Designing an antibody Fv against a Rhizobium antibiotic biosynthesis monooxygenase

This site on the antibiotic biosynthesis monooxygenase from Rhizobium mixes hydrophobic side chains with acidic and basic ones. A binder has to cover the greasy patches while compensating any charged groups it takes out of water.

Target sequence: MSQQLTVIAHLVTWPEKVDEAKTAMLLLIEKTRSEDGCVDYDLHQDNDNPMEFTFYEIWKNRQAWEEHMEMPYLKEFVARGDEFFEIEPKIRFMAMISGRR

Starting Fv: VH: EVQLLESGGGLVQPGGSLRLSCAASGFVFYIFRMSWVRQAPGKGLEWVSSISMAGKYTYYADSVKGRFTISRDNSKNTLYLQMNSLRAEDTAVYYCARVAVYWEGRDLYIDVWGQGTTVTVSS VL: QAVLTQPASLSASPGASASLTCTLRSGFNVGEYAVYWYQQKPGSPPQYLLRYKSDSSKQQGSGVPSRFSGSKDASANAGILLISGLQSEDEADYYCMIDHSNRLVFGGGTKLTVL

Predicted starting complex, target first:
Amino acid sequence: MSQQLTVIAHLVTWPEKVDEAKTAMLLLIEKTRSEDGCVDYDLHQDNDNPMEFTFYEIWKNRQAWEEHMEMPYLKEFVARGDEFFEIEPKIRFMAMISGRR
Amino acid sequence: EVQLLESGGGLVQPGGSLRLSCAASGFVFYIFRMSWVRQAPGKGLEWVSSISMAGKYTYYADSVKGRFTISRDNSKNTLYLQMNSLRAEDTAVYYCARVAVYWEGRDLYIDVWGQGTTVTVSS
Amino acid sequence: QAVLTQPASLSASPGASASLTCTLRSGFNVGEYAVYWYQQKPGSPPQYLLRYKSDSSKQQGSGVPSRFSGSKDASANAGILLISGLQSEDEADYYCMIDHSNRLVFGGGTKLTVL
Repeated sequence: MSQQLTVIAHLVTWPEKVDEAKTAMLLLIEKTRSEDGCVDYDLHQDNDNPMEFTFYEIWKNRQAWEEHMEMPYLKEFVARGDEFFEIEPKIRFMAMISGRR
Repeated sequence: EVQLLESGGGLVQPGGSLRLSCAASGFVFYIFRMSWVRQAPGKGLEWVSSISMAGKYTYYADSVKGRFTISRDNSKNTLYLQMNSLRAEDTAVYYCARVAVYWEGRDLYIDVWGQGTTVTVSS
Repeated sequence: QAVLTQPASLSASPGASASLTCTLRSGFNVGEYAVYWYQQKPGSPPQYLLRYKSDSSKQQGSGVPSRFSGSKDASANAGILLISGLQSEDEADYYCMIDHSNRLVFGGGTKLTVL
């Protein structure tokens, strides 16, 4: 069995783009959760820094995440990335070693 | 595996032009800032140019500003450097470089380098 | 008026330690920057070694041995790369770098010889 992949994506918006970026990112949630390989896909905003967002994602495997990155709706969103984000995202790939509840 | 493969180097006369290409594979190209860094023979590293993930923001060293143009085609996973009005001092190995972000400081650094392509500007 | 200055060369014996300095020009405060270090062997592209901003803000490159470490000398306005337990394969050129407003600035490099 392939081990599930955890993806942590950290994002920083321009100060004046917080609400627009949040709306655009929230529109990704239902579409992404409907992908066959998506286990979890949750968007978080930092409690102290409203410009900072984090996607917490779990995929069935690395290939599922790669297929997600090829989806038209995601590519359309990322093509607007310079409009929303002050700096490129920081992506970490991890394996859950404690297991799911 | 992550790979960056440069091409397009060669011999050119002063005042000439060249276009460098860098083919990226093994990673999701369109979410990364990219850079060109050069190294003249027997000399150190010199940052040349950077481009944001969607191509909206471009940055140039003063030594190349107005003569070089960085661009990218995210549908082809390819980075470009158009070099015009070439001078002898542009002679160097040109490296394609993937830029990473250190999250907490938001500072930028190069985490993957290409093999380089050699540009020689000589009369 | 280089932003980052490195000595051109340094020699040290196998098993000893080498301390490579990267001095920022007046007007730049080393405390405000993360200092990045790269290793380059002849005929090869550079490779990322490590980042040092402070003891609580640092990063080791993937696969880089712990005998490579970063620090700073604030009184000299300098970043420092320490290589302990020198091995012959550590013979290389070493470059420091900082990110200044989305511009990557390199030092001139230090050639380390292990004799």

All structures and outcomes here come from prediction, and none has been measured. Numbering runs sequentially along each chain, without an antibody numbering scheme. Binder residues carry their chain label, and unlabelled residues belong to the target.

At the start, the contacts come from VH rather than VL. In CDR-H1, VH Val28 and VH Tyr30 cover a helical patch around Met69, while VH Arg33 pairs with Glu88. CDR-H2 gathers around Asp82, and CDR-H3 reaches toward His10, Ile87 and Lys90.

1. VH M53F with VH W103L is expected to hurt badly. Originally, VH Met53 lies against Gly81, Glu88 and Pro89, while VH Trp103 spans His10, Leu11, Val12, Glu52 and Lys90. The variant cannot be placed reliably on the target, so its new contacts are unknown and neither replacement can be singled out.

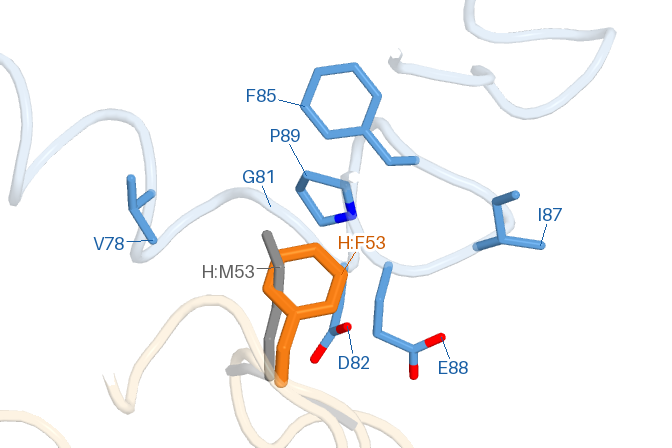
VH M53F near target Gly81, Glu88 and Pro89, with the old side chain gray, the new one orange and target residues blue. Each close-up shows one of several predicted models, with close polar atoms joined by dashes; only those that persist from model to model count as bonds in the text.

2. With VH R33K and VH Y109N, the modelled interface deteriorates sharply. VH Lys33 still touches Glu88 but loses arginine's salt bridge, suggesting that positive charge needs suitable reach and geometry. VH Tyr109 only grazes Lys90, and the asparagine finds no lasting partner. CDR-H3 also loses packing against Ile87 and Glu52. Either replacement could be responsible.

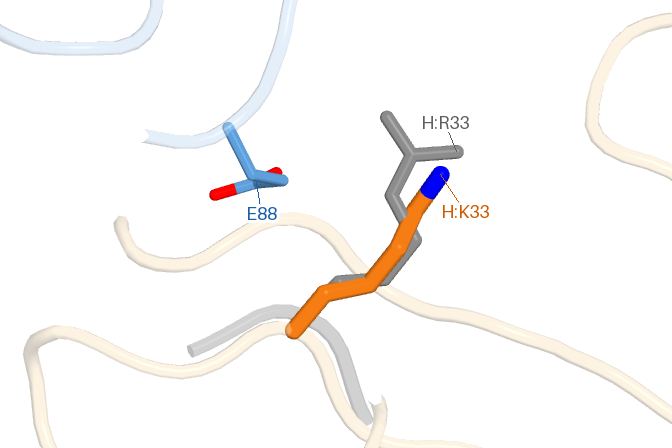
VH R33K beside target Glu88.

3. VH A54G is expected to help, and it joins the running best. Glycine gives up alanine's packing against Asp82 but keeps the backbone hydrogen bond to it. The contacts alone do not explain the gain, though a more flexible backbone may settle around the aspartate more easily.

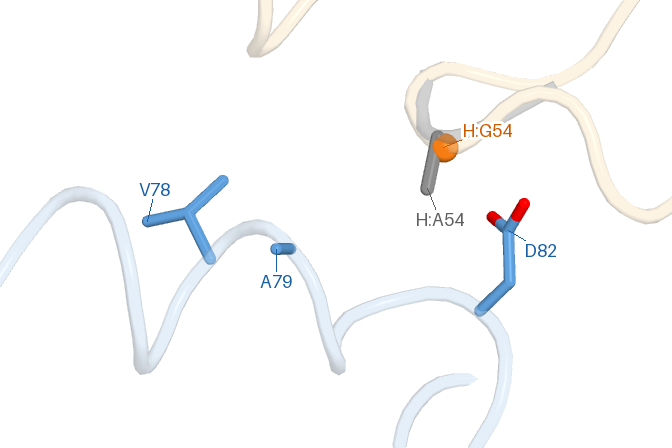
VH A54G with target Val78, Ala79 and Asp82.

4. VH M53F, now on its own, makes the modelled interface deteriorate greatly. The phenylalanine keeps methionine's contacts, including the backbone hydrogen bond to Glu88, and adds Val78. Farther away, however, VH Trp103 leaves Leu11 and Val12 and picks up Arg92. In this setting the rigid ring may shift how the whole Fv sits.

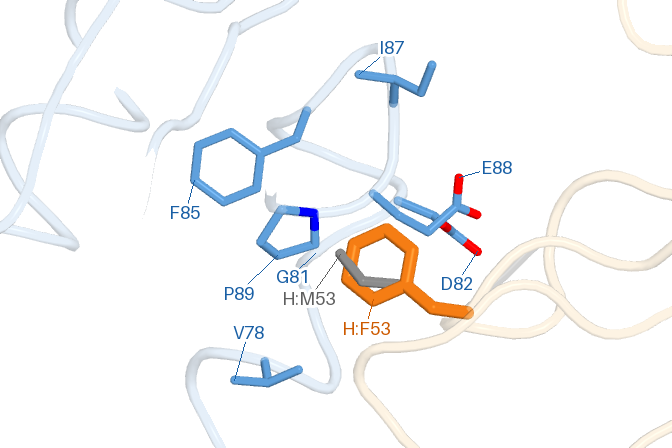
VH M53F among target Val78, Gly81, Glu88 and Pro89.

5. Combining VH Y30L and VH G55N is expected to hurt severely. VH Tyr30 hydrogen-bonds to the Met69 backbone and rests against Met69, Lys75 and Val78. Leucine, shorter and without a hydroxyl, retains only Val78. VH Asn55 preserves glycine's backbone bond to Asp82, so losing the tyrosine is the likelier cause, although this step does not isolate it.

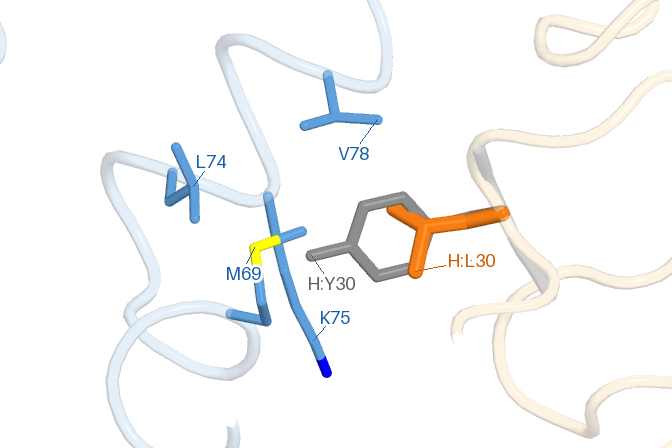
VH Y30L facing target Met69, Leu74, Lys75 and Val78.

6. The modelled interface deteriorates steeply with VH S52D. The serine hydrogen-bonds to Asp82, whereas the variant has no dependable bound arrangement. A reasonable inference is repulsion, since the new carboxylate would sit near both Asp82 and Glu88.

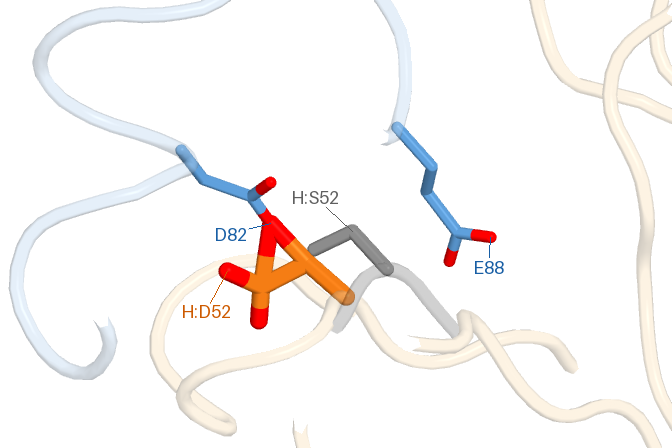
VH S52D near target Asp82 and Glu88.

7. VH R33H plus VH W103T is expected to hurt a great deal. Histidine is shorter than arginine and mostly neutral, making it a doubtful salt-bridge partner for Glu88. Threonine offers little of the surface that tryptophan lays across His10, Leu11, Val12 and Lys90. Both explanations are tentative, because the variant's placement is uncertain.

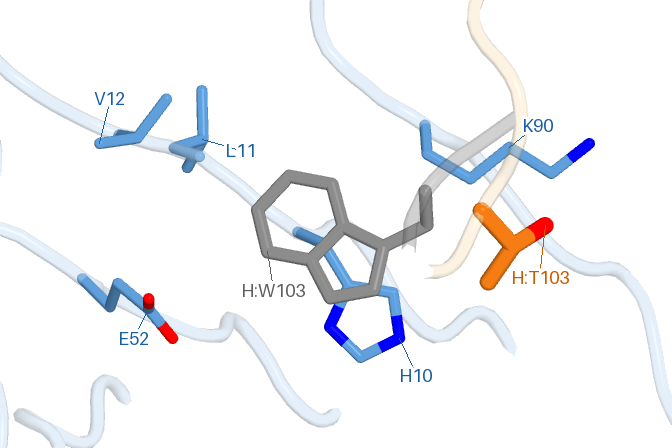
VH W103T, laid onto the earlier design's pose, with target His10, Leu11, Val12, Glu52 and Lys90.

8. With VH S52R and VH M53F together, the modelled interface improves, and both are carried forward. Where serine offers a hydrogen bond to Asp82, VH Arg52 forms a salt bridge, touches Glu86 and hydrogen-bonds to the Phe85 backbone. VH Phe53 again adds Val78, while VH Val101 lets go of Glu88. This variant differs from that of step 4 only by the arginine, so the arginine accounts for the reversal, probably by complementing the acidic surface. Whether phenylalanine beats methionine beside it remains untested.

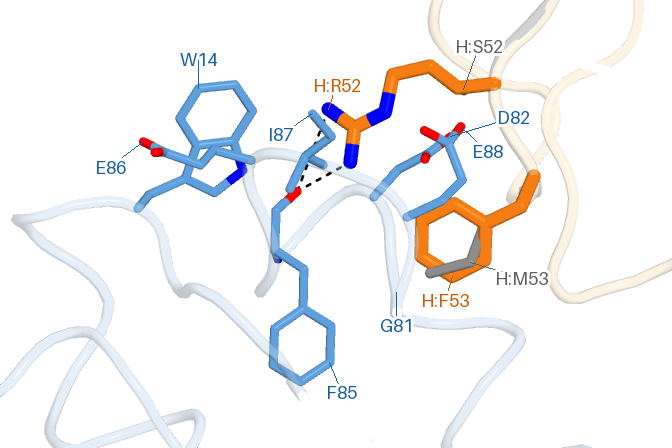
VH S52R and VH M53F with target Asp82, Phe85, Glu86 and Glu88.

9. VH I31Y is expected to hurt. Tyrosine keeps isoleucine's contacts with Pro89 and Ile91 and extends to Trp65 and Met69. Its neighbours pay for that reach: VH Val28 loses Met69, and VH Tyr30 loses both Lys75 and its hydrogen bond to the Met69 backbone. The larger ring seems to crowd a patch that is already occupied.

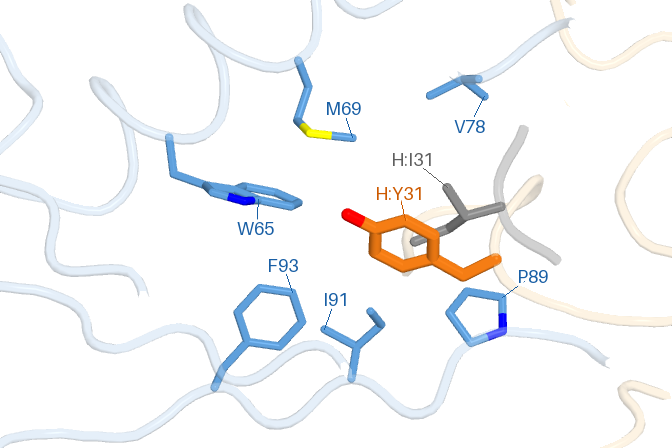
VH I31Y among target Trp65, Met69, Pro89 and Ile91.

10. After VH G54K, the modelled interface deteriorates markedly. Lysine lies against Ala79 and Asp82, but glycine's backbone hydrogen bond to Asp82 disappears and no salt bridge replaces it. Contacts from VH Val28 to Met69, VH Tyr30 to Lys75 and VH Phe53 to Val78 also go. A nearby acid is apparently not enough to make a positive charge useful.

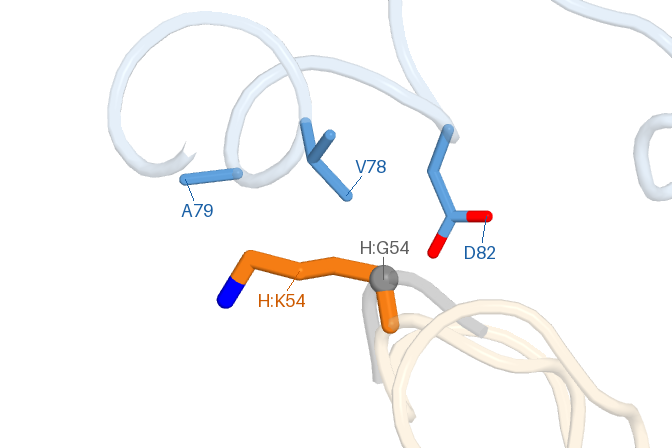
VH G54K beside target Val78, Ala79 and Asp82.

11. The pair VH V28Y and VH G54E is expected to hurt heavily. VH Tyr28 keeps valine's contact with Trp65 but not Met69. VH Glu54 touches Ala79 and Asp82, loses the backbone bond and brings negative charge close to that aspartate. VH Tyr30 and VH Phe53 lose helical contacts too. The resemblance to step 10 points toward VH position 54, without clearing the tyrosine.

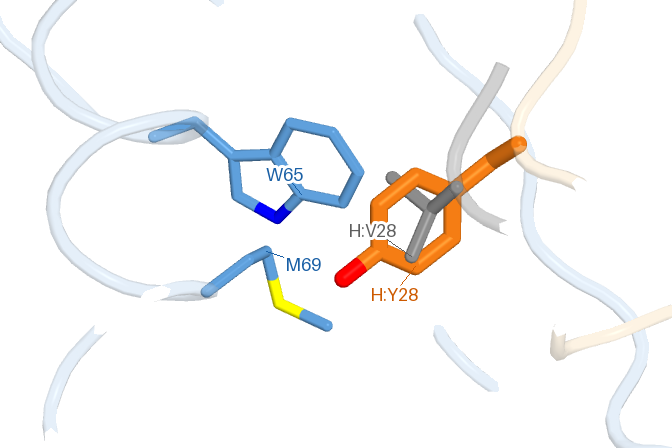
VH V28Y with target Trp65 and Met69.

12. VH W103F leaves the modelled interface about as good as before, so the running best keeps tryptophan. By now VH Trp103 touches His10 and Lys90. Phenylalanine holds both and adds Ile91, Arg92 and a backbone hydrogen bond to Lys90. VH Glu104 gains a salt bridge with Arg92, while VH Ile31 loses Ile91. Either aromatic ring seems to serve, and the added contacts bring no clear benefit.

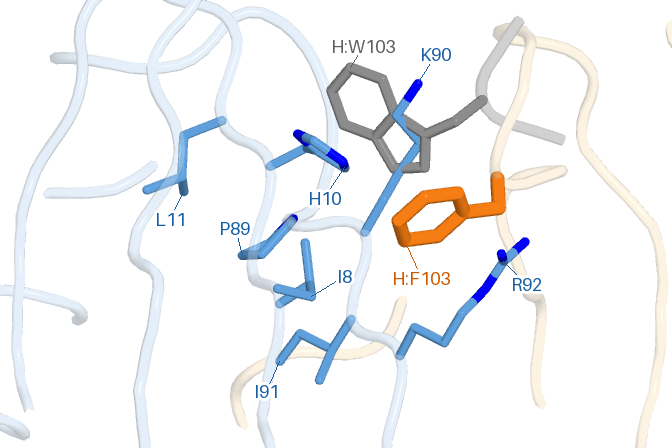
VH W103F near target His10, Lys90, Ile91 and Arg92.

13. VH G54Q with VH R106N is expected to help, and both enter the running best. VH Gln54 lies against Val78, Ala79 and Asp82 while keeping the backbone bond that lysine and glutamate lose, so size alone is unlikely to explain their results. VH Asn106 gives up arginine's contact with Val12 and its salt bridges to Glu52 and Glu86, but stays on Ile87 and hydrogen-bonds to Lys90. VH Arg52 also gains packing against Ile87, and VH Phe53 against Asp82. The credit belongs to the pair.

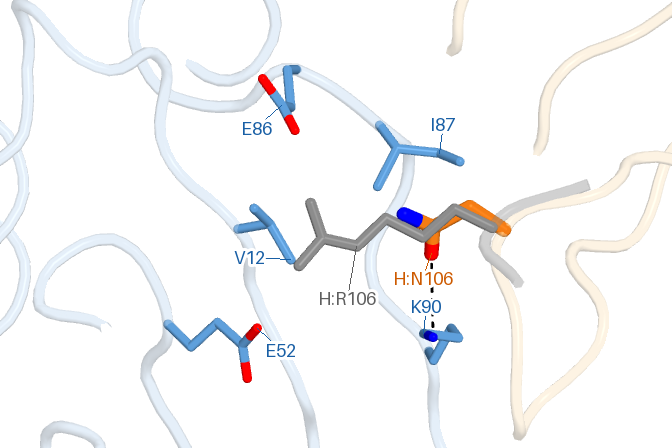
VH R106N with target Val12, Glu52, Glu86, Ile87 and Lys90.

14. Under VH Y57E and VH N106Y, the modelled interface deteriorates sharply. VH Tyr57 rests against Trp14 and Asp82, which glutamate only brushes. VH Arg52 loses its Asp82 salt bridge and its hold on Glu86, perhaps because the new acid competes for it. VH Tyr106 keeps Ile87, adds Val12 and hydrogen-bonds to His10 in place of Lys90. The CDR-H2 losses look more damaging, but the effects are not separated.

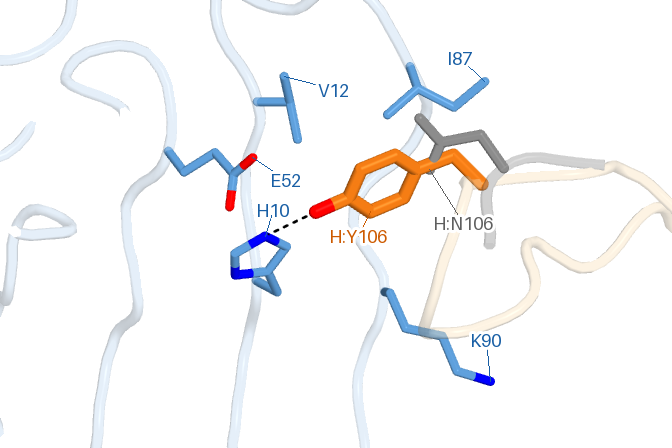
VH N106Y among target His10, Val12, Ile87 and Lys90.

15. VH R52H is expected to hurt, so arginine stays. Histidine touches and hydrogen-bonds to Asp82, but lacks arginine's salt bridges to Asp82 and Glu88 and its bonds to the Phe85 and Glu86 backbone. A new contact between VH Ile31 and Pro89 does not make up the difference. Length and charge probably both matter here.

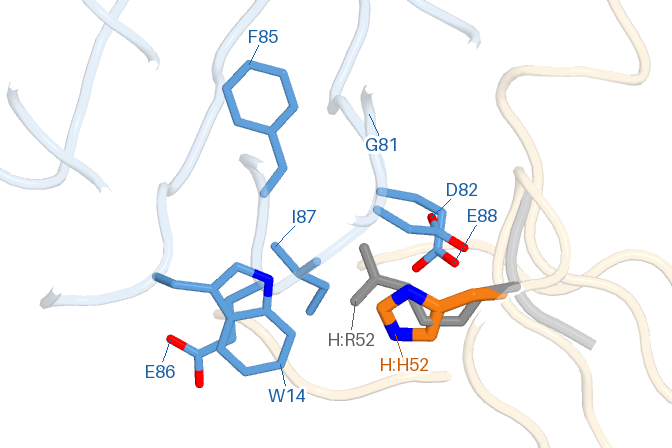
VH R52H with target Asp82, Phe85, Glu86 and Glu88.

The best design overall comes from step 13 and carries VH S52R, M53F, A54Q and R106N relative to the start. Its interface is confidently modelled and predicted to be far better than the original.

Final Fv: VH: EVQLLESGGGLVQPGGSLRLSCAASGFVFYIFRMSWVRQAPGKGLEWVSSIRFQGKYTYYADSVKGRFTISRDNSKNTLYLQMNSLRAEDTAVYYCARVAVYWEGNDLYIDVWGQGTTVTVSS VL: QAVLTQPASLSASPGASASLTCTLRSGFNVGEYAVYWYQQKPGSPPQYLLRYKSDSSKQQGSGVPSRFSGSKDASANAGILLISGLQSEDEADYYCMIDHSNRLVFGGGTKLTVL

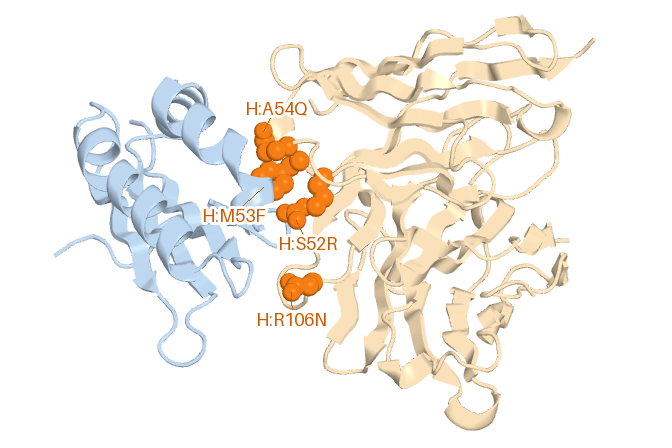
The whole final complex, with the target pale blue, the binder pale orange and side chains that differ from the start as orange spheres.

The predictions favor a binder organized around Asp82 and Glu88. That means arginine at VH 52, with phenylalanine accepted at VH 53 alongside it, and backbone hydrogen bonds from VH 54 through VH 56 to Asp82. Neutral glycine or glutamine suits VH 54. Keeping VH Arg33 for Glu88 and VH Tyr57 for Trp14 also looks favorable, though both are only changed in pairs.

Around that core, the favored designs keep compact hydrophobic residues at VH 28 and VH 31, a hydrogen-bonding tyrosine at VH 30 and an aromatic ring at VH 103, with asparagine fitting near Lys90 at VH 106. The predictions argue against acids in CDR-H2, either charge at VH 54, and extra bulk that gains contacts by displacing its neighbours.